# Minibinder design review: ribonuclease VapC3

The target was ribonuclease VapC3 from Thermoprotei.

Target sequence: MRGSTQGCSPTGREAIVLDTGAFIAGKAAALPGRLATPPRVLEEVRDRGSRSLLELLQSTGRLEVLAPSTRALERAREEARRAGVLGRLSGADLEVLALALDLAWQGCRVAVATDDYTLQRLAARLGLGVVRLRYRGAV

Starting binder sequence: SREERYRELLELLGMMLRNFREFLREARERAGRGEEREEDRESLRSFRELFPALFRFIRRVKAQ

Predicted complex (target, then binder):
């Protein structure tokens, strides 16, 4: 069996998969560990500030762009359908979930970084961690 | 434009500084509770690498 190496170490280290919102207002800069995002998130990141953060993260090797497998996409769609929320998710949202599934199946400890409540709930249903992007409310 | 790019990078710097200050505050609070995390060391390393890289981007835009 060939080991997959899609952005996660063979030792099962943490990976954080970023949705589009992770690039807004510099939020992803605070996130620990290895960061990954699917190609469709790149297509949705349009404002110059968010593009600059994406470029910065790639230039330092913190962020990898990885395409999810077809199997993972099918699984993410099916879970969203079962939860009755498939119509509320963008293609980028589904790719975020799918990429996280691929990395988890490779043995990574995976979280999804998002403030989208629907995406948080689906990630939890799939056994994935969740990292909030909003300021934690500490005063 | 070059001027707009420069302003965008300075805006990113400001946002990253705010995020860094908040990170330090939260990490200090966790340490005070005996709840230090390995993720905090990793996040600190991330900021230490990202700030110099951002300054290099800013310098390149300004020098052009």
């Amino acid at each position: 069996m060939r080991g997959s190496t899609q952005g996660c170490s063979p030792t099962g280290r943490e990976a954080i998969v970023l949705d589009t919102g992770a690039f807004i207002a510099g939020k992803a800069a605070a996130l620990p560990g290895r960061l990954a995002t699917p190609p469709r998130v790149l297509e949705e990141v349009r404002d110059r500030g968010s593009r600059s953060l994406l470029e910065l993260l790639q230039s330092t090797g913190r962020l990898e762009v990885l395409a999810p497998s077809t199997r993972a996409l099918e699984r993410a769609r099916e879970e969203a359908r079962r939860a009755g929320v498939l119509g509320r998710l963008s293609g980028a949202d589904l790719e975020v979930l799918a990429l996280a599934l691929d990395l988890a199946w490779q043995g990574c400890r995976v979280a999804v970084a998002t403030d989208d409540y629907t995406l948080q709930r689906l990630a939890a249903r799939l056994g994935l961690g969740v990292v909030r992007l909003r300021y934690r409310g500490a005063v | 434009s070059r001027e707009e790019r420069y302003r965008e990078l300075l805006e990113l710097l400001g946002m990253m500084l705010r995020n860094f200050r908040e990170f330090l505050r939260e990490a200090r609070e966790r340490a005070g509770r005996g709840e230090e995390r390995e993720e905090d060391r990793e996040s600190l390393r991330s900021f230490r690498e990202l700030f110099p890289a951002l300054f290099r981007f800013i310098r390149r835009v300004k020098a052009q």

All structures and binding outcomes described here were computed, and none was measured.

## The hydrophobic faces of the two binder helices

Trial 1 introduced E22D/F57P, and predicted affinity decreased sharply. Binder Glu22, in helix 1, had rested against target Tyr135, while Phe57, in helix 2, had covered target Glu55, Leu56 and Ser59. The variant could not be placed reliably on the target. Proline lacks the backbone NH that a helix uses for hydrogen bonding, so it may have distorted helix 2, although the shortening at position 22 could also have contributed.

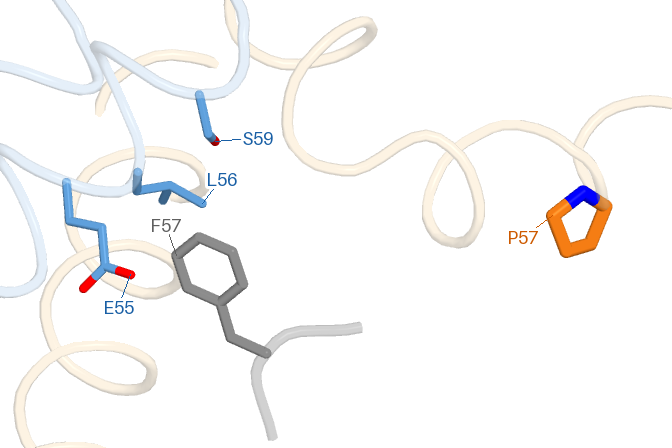
F57P near target Glu55, Leu56 and Ser59, with the variant overlaid on the earlier pose, the old side chain gray, the new one orange and target residues blue. Dashes in these pictures mark polar contacts in a single prediction; a bond that most other predictions lack is treated as absent in the text.

With L12Y/M15W/L50F in trial 2, the modelled interaction got much weaker. Binder Leu12 had contacted target Ser52 and Leu53, and binder Met15 had touched target Ala25. Binder Leu50 had sat among target Ala29, Leu56, Leu57 and Thr60. No dependable binding pose emerged, suggesting that three aromatic side chains together were too bulky for these sites.

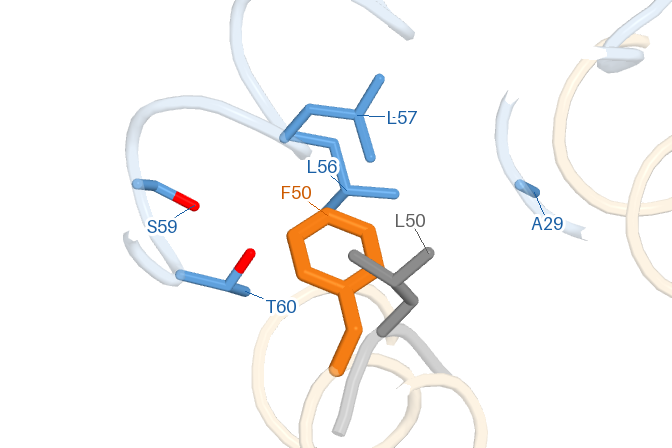
L50F overlaid on the earlier pose, with target Ala29, Leu56, Leu57, Ser59 and Thr60.

Trial 3, M15F/S46W, was computed to be unfavorable. Binder Phe15 kept methionine's contact with target Ala25. Binder Ser46 had only grazed target Ala29, Leu31 and Arg62, whereas tryptophan lay against Arg62. Next to it, binder Phe47 lost its contact with target Ala29, so the added bulk may have disturbed the seating of helix 2.

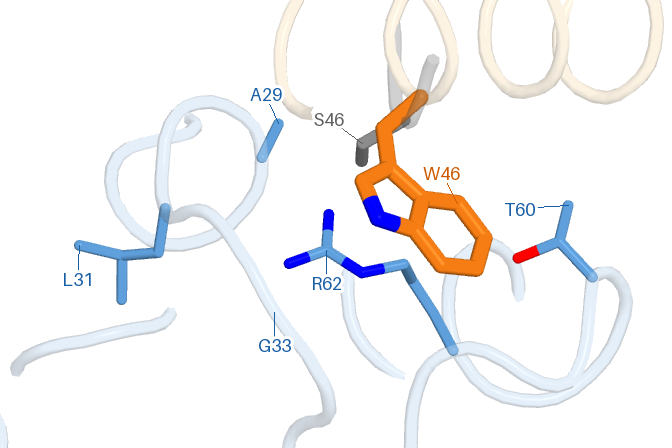
S46W with target Ala29, Leu31, Gly33, Thr60 and Arg62.

## The rim near target Tyr135 and Pro32

R25F/F57S, in trial 4, left predicted affinity about the same. Binder Arg25 had brushed target Tyr135, and phenylalanine found no lasting partner. Serine at binder position 57 gave up the ring's contacts with target Glu55, Leu56 and Ser59, which suggested that this packing was dispensable. Neither mutation was kept.

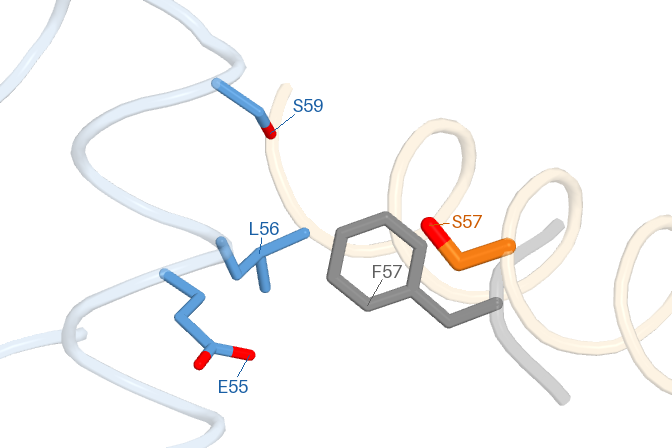
F57S beside target Glu55, Leu56 and Ser59.

Trial 5 tested E26A/E39H, and the modelled interaction was essentially unchanged. Alanine at binder position 26 dropped faint contacts with target Tyr135 and Arg136. Binder His39 stayed at the edge of target Pro32, as glutamate had, and also skimmed target Glu14. Binder Asn19 lost its hydrogen bond to the backbone of target Gly26 without evident net cost. The starting sequence remained the best design so far.

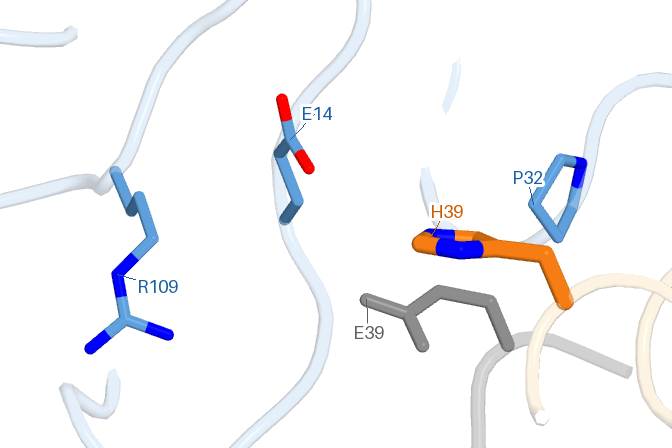
E39H near target Glu14, Pro32 and Arg109.

## Target Arg48 and the stretch from Ala25 to Ala30

In trial 6, E8A/S43A increased predicted affinity. Binder Ala8 lay against target Arg48, as glutamate had. At binder position 43, a hydrogen bond to the backbone of target Ala30 gave way to nonpolar contact with the same residue. Alanine favors helices and has no polar side-chain group to strip of water, which could have helped at either site. Both mutations were carried forward.

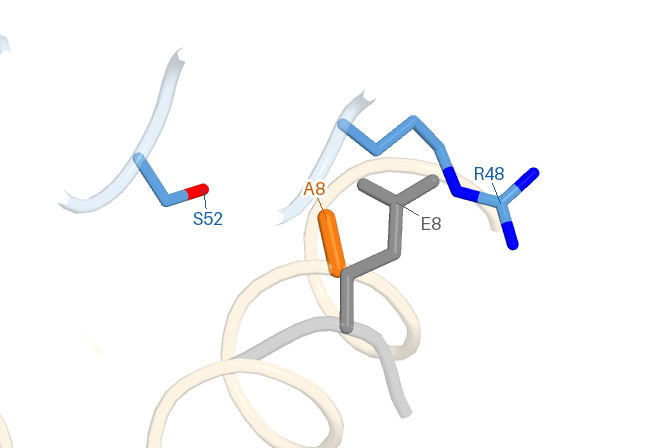
E8A with target Arg48 and Ser52.

Trial 7 applied A8E/N19D to that design and was computed to be strongly unfavorable. The restored binder Glu8 formed a salt bridge with target Arg48. However, binder Asn19 had hydrogen-bonded to the backbone of target Ala25 and Gly26, and aspartate scarcely reached Gly26. Binder Glu49 also lost contact with target Arg62. Aspartate cannot donate hydrogen bonds as asparagine does, so it probably left a poorly satisfied charge beside the target loop.

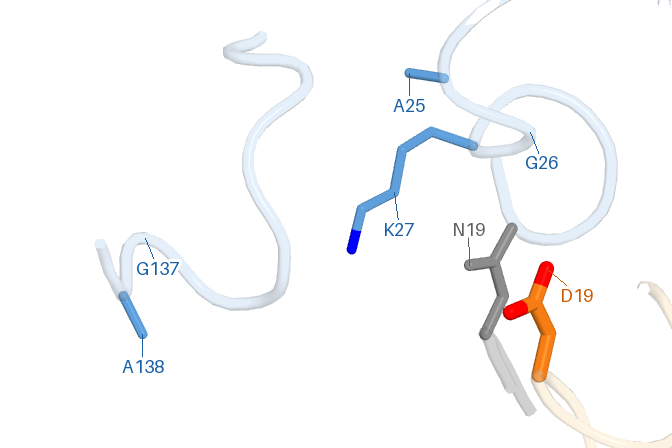
N19D beside target Ala25, Gly26, Lys27, Gly137 and Ala138.

A8Y/M15L, the pair in trial 8, was expected to hurt binding considerably. Binder Tyr8 still met target Arg48. Binder Met15 had by now spanned target Ala25 and Gly49, but leucine reached only Ala25, and binder Ala43 came away from target Ala30. Either the shorter, branched leucine or the large tyrosine could have shifted the fit.

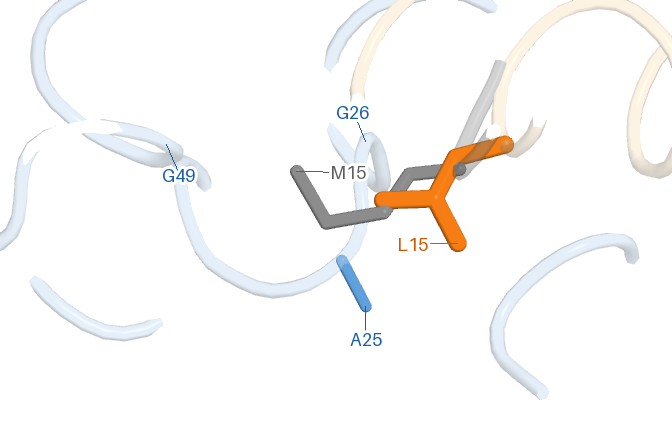
M15L with target Ala25, Gly26 and Gly49.

Trial 9 made L50N/P52A, and predicted affinity fell steeply. Binder Asn50 traded leucine's packing against target Ala29, Leu56, Leu57 and Thr60 for a hydrogen bond to the Ala29 backbone. Binder Ser46 lost the hydrogen bonds it had acquired to target Ala29 and Arg62, and new contacts along helix 1 did not compensate. Binder position 52 had no stable target contact in either form, so a polar amide in a hydrophobic site was the likelier cause.

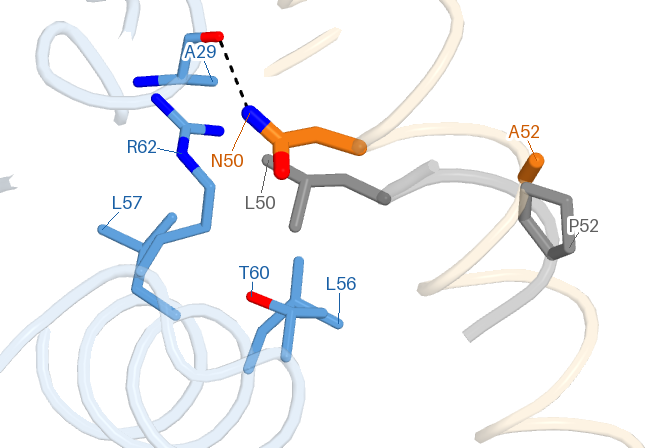
L50N/P52A with target Ala29, Leu56, Leu57, Thr60 and Arg62.

After N19D/E26Q/E42Q in trial 10, the modelled interaction got weaker. Binder Asp19 again lacked the hydrogen bonds to target Ala25 and Gly26. Binder Gln26 gained a hydrogen bond to the backbone of target Gly137, and binder Gln42 preserved the contact with target Pro32. Aspartate was the change shared with trial 7, which strengthened the case against it without isolating it.

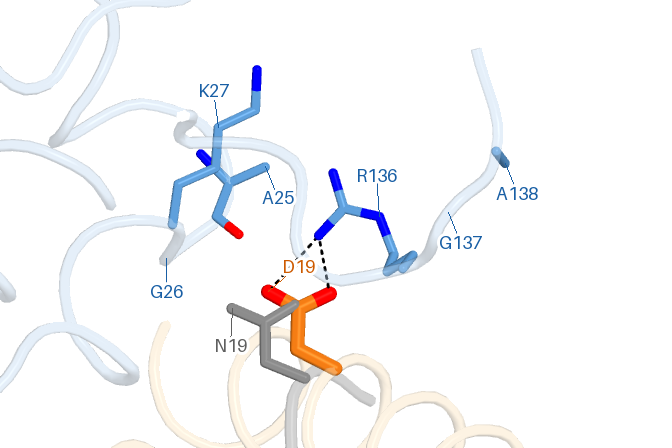
N19D with target Ala25 to Lys27 and Arg136 to Ala138.

Trial 11, E4Y/L12K, brought a large decrease in predicted affinity. Binder Glu4 had made only a glancing contact with target Arg48, whereas binder Leu12 had nestled against target Ser52 and Leu53. The variant had no reliable bound arrangement. The cost of burying a charged lysine in place of leucine was a plausible explanation.

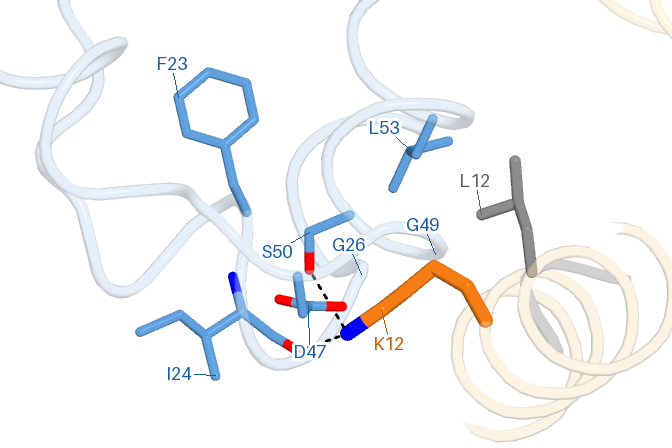
L12K overlaid on the earlier pose, among target residues including Phe23, Ile24, Asp47 and Leu53.

R7E/N19A, in trial 12, was computed to be favorable. Binder Arg7 had no regular partner on the target, and reversing its charge produced a salt bridge with target Arg48. Binder Ala19 gave up asparagine's hydrogen bonds and settled against target Gly26, while binder Leu12 gained contact with target Leu56. Those hydrogen bonds thus appeared dispensable, and aspartate's difficulty was more likely its charge. The two mutations, whose effects could not be separated, joined E8A/S43A in the best design so far.

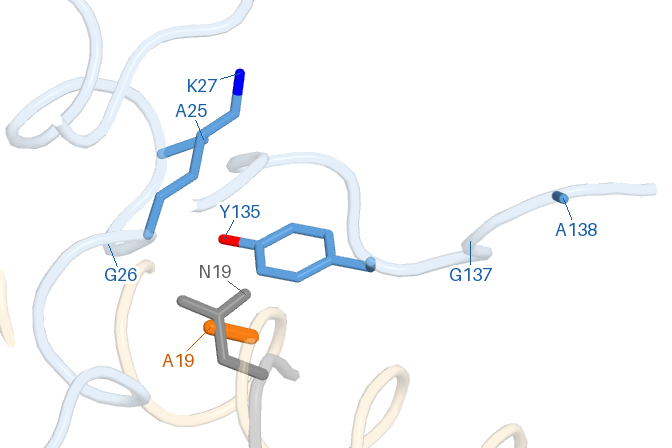
N19A with target Ala25, Gly26, Lys27, Tyr135, Gly137 and Ala138.

## Binder helix 2 and the neighboring target loops

Trial 13 combined A43L/F47M and greatly weakened the modelled interaction. Binder Leu43 still touched target Ala30, but Met47 did not maintain phenylalanine's contacts with target Ala29 and Ala30. Binder Glu11 lost its salt bridge to target Arg48, Ala19 its contact with target Gly26, and Ser46 its hydrogen bond to target Ala29. A new salt bridge from binder Glu42 to target Arg13 did not make up for this. Such scattered changes suggested that the whole binder had shifted.

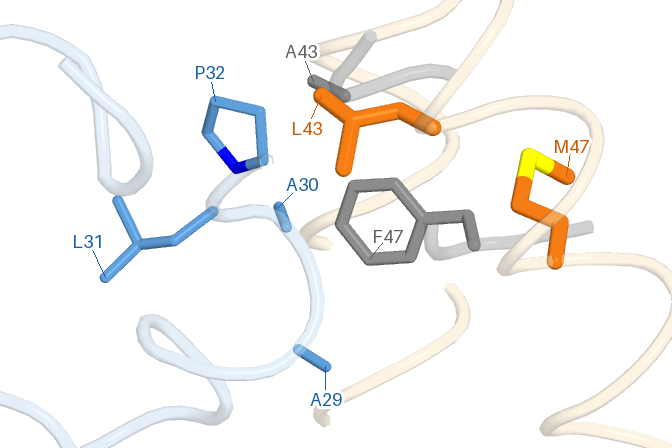
A43L/F47M with target Ala29, Ala30, Leu31 and Pro32.

In trial 14, A19I/L50A was expected to hurt binding badly. Binder Ala19 had fitted against target Gly26, and binder Leu50 against target Ala29, Leu56 and Leu57. The variant yielded no trustworthy pose. Isoleucine may have crowded the loop, while alanine probably left the hydrophobic site underfilled.

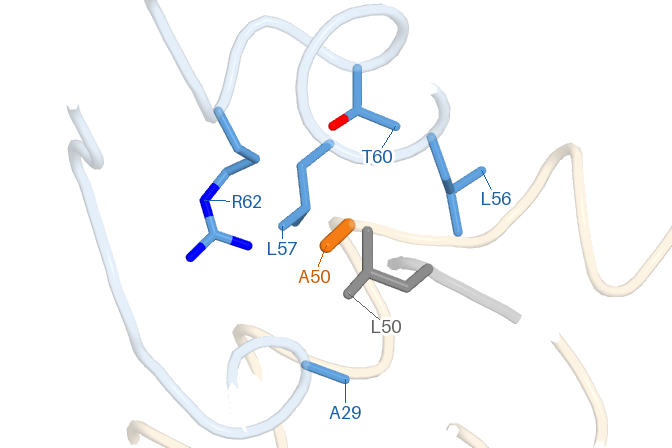
L50A overlaid on the earlier pose, with target Ala29, Leu56, Leu57, Thr60 and Arg62.

Trial 15 introduced F20Y/F23R/F57E, and predicted affinity increased. Binder Arg23 reached target Tyr135, where phenylalanine had made no lasting contact, and arginine's flat, positive end generally suits aromatic rings. Binder position 20 had no consistent target partner before or after, and Glu57 gave up the contacts with target Leu56 and Ser59. Binder Ser46 gained contact with target Ala30, while binder Met16 lost target Leu56. The arginine contact or a more polar surface could have explained the gain, and all three mutations were retained.

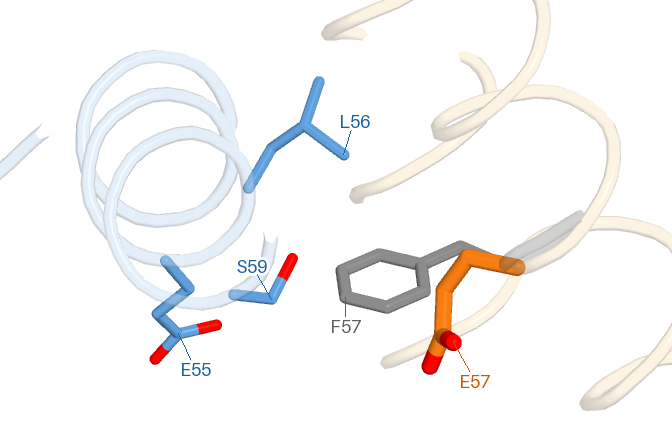
F57E beside target Glu55, Leu56 and Ser59.

A43I/S46Q, in trial 16, was computed to be highly unfavorable. Binder Ile43 touched target Pro32 as well as Ala30. Binder Ser46 had hydrogen-bonded to target Arg62 and the backbone of Ala29 and Leu31. Glutamine instead leaned on target Pro32 and Arg62 and bonded to the Gly33 backbone. Binder Glu42 lost target Pro32, although binder Met16, Glu39 and Leu50 gained contacts. The larger side chains probably prevented the close approach that alanine and serine allowed.

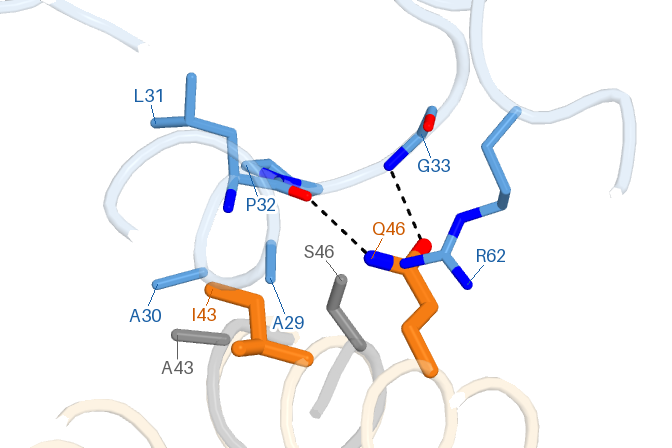
A43I/S46Q with target Ala29 to Gly33 and Arg62.

## The whole interface

The best design overall came from trial 15 and carried R7E/A8-position mutation E8A along with N19A/F20Y/F23R/S43A/F57E. Its predicted binding was far stronger than that of the starting design, and its interface was modelled with confidence.

Final binder sequence: SREERYEALLELLGMMLRAYRERLREARERAGRGEEREEDREALRSFRELFPALFREIRRVKAQ

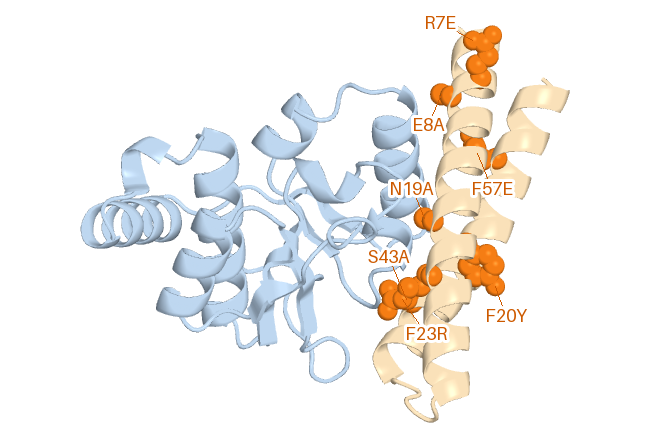
The final complex, with the target pale blue, the binder pale orange and side chains that differ from the start as orange spheres.

Every trial changed several residues, so preferences at single positions remained inferences. The predictions favored a hydrophobic center, with binder Leu12 on target Ser52, Leu53 and Leu56, and Met15 across target Ala25 and Gly49. From helix 2, Phe47 covered target Ala29 and Ala30, Leu50 met target Ala29 and Leu57, and the unvaried Leu54 touched target Leu56.

Around that center, they favored small side chains: alanine at binder positions 8, 19 and 43, and a serine at 46 that could bond to the target backbone and Arg62. At the edges, binder Glu7 and Glu11 paired with target Arg48, binder Arg5 paired with target Glu55, and binder Ala19 and Arg23 rested on target Tyr135. Binder position 57 did not need an aromatic ring.

The predictions disfavored binders that carried larger residues at 43 or 46, tyrosine at 8, aspartate or isoleucine at 19, proline at 57, or any of the tested replacements for Leu12, Met15, Phe47 and Leu50.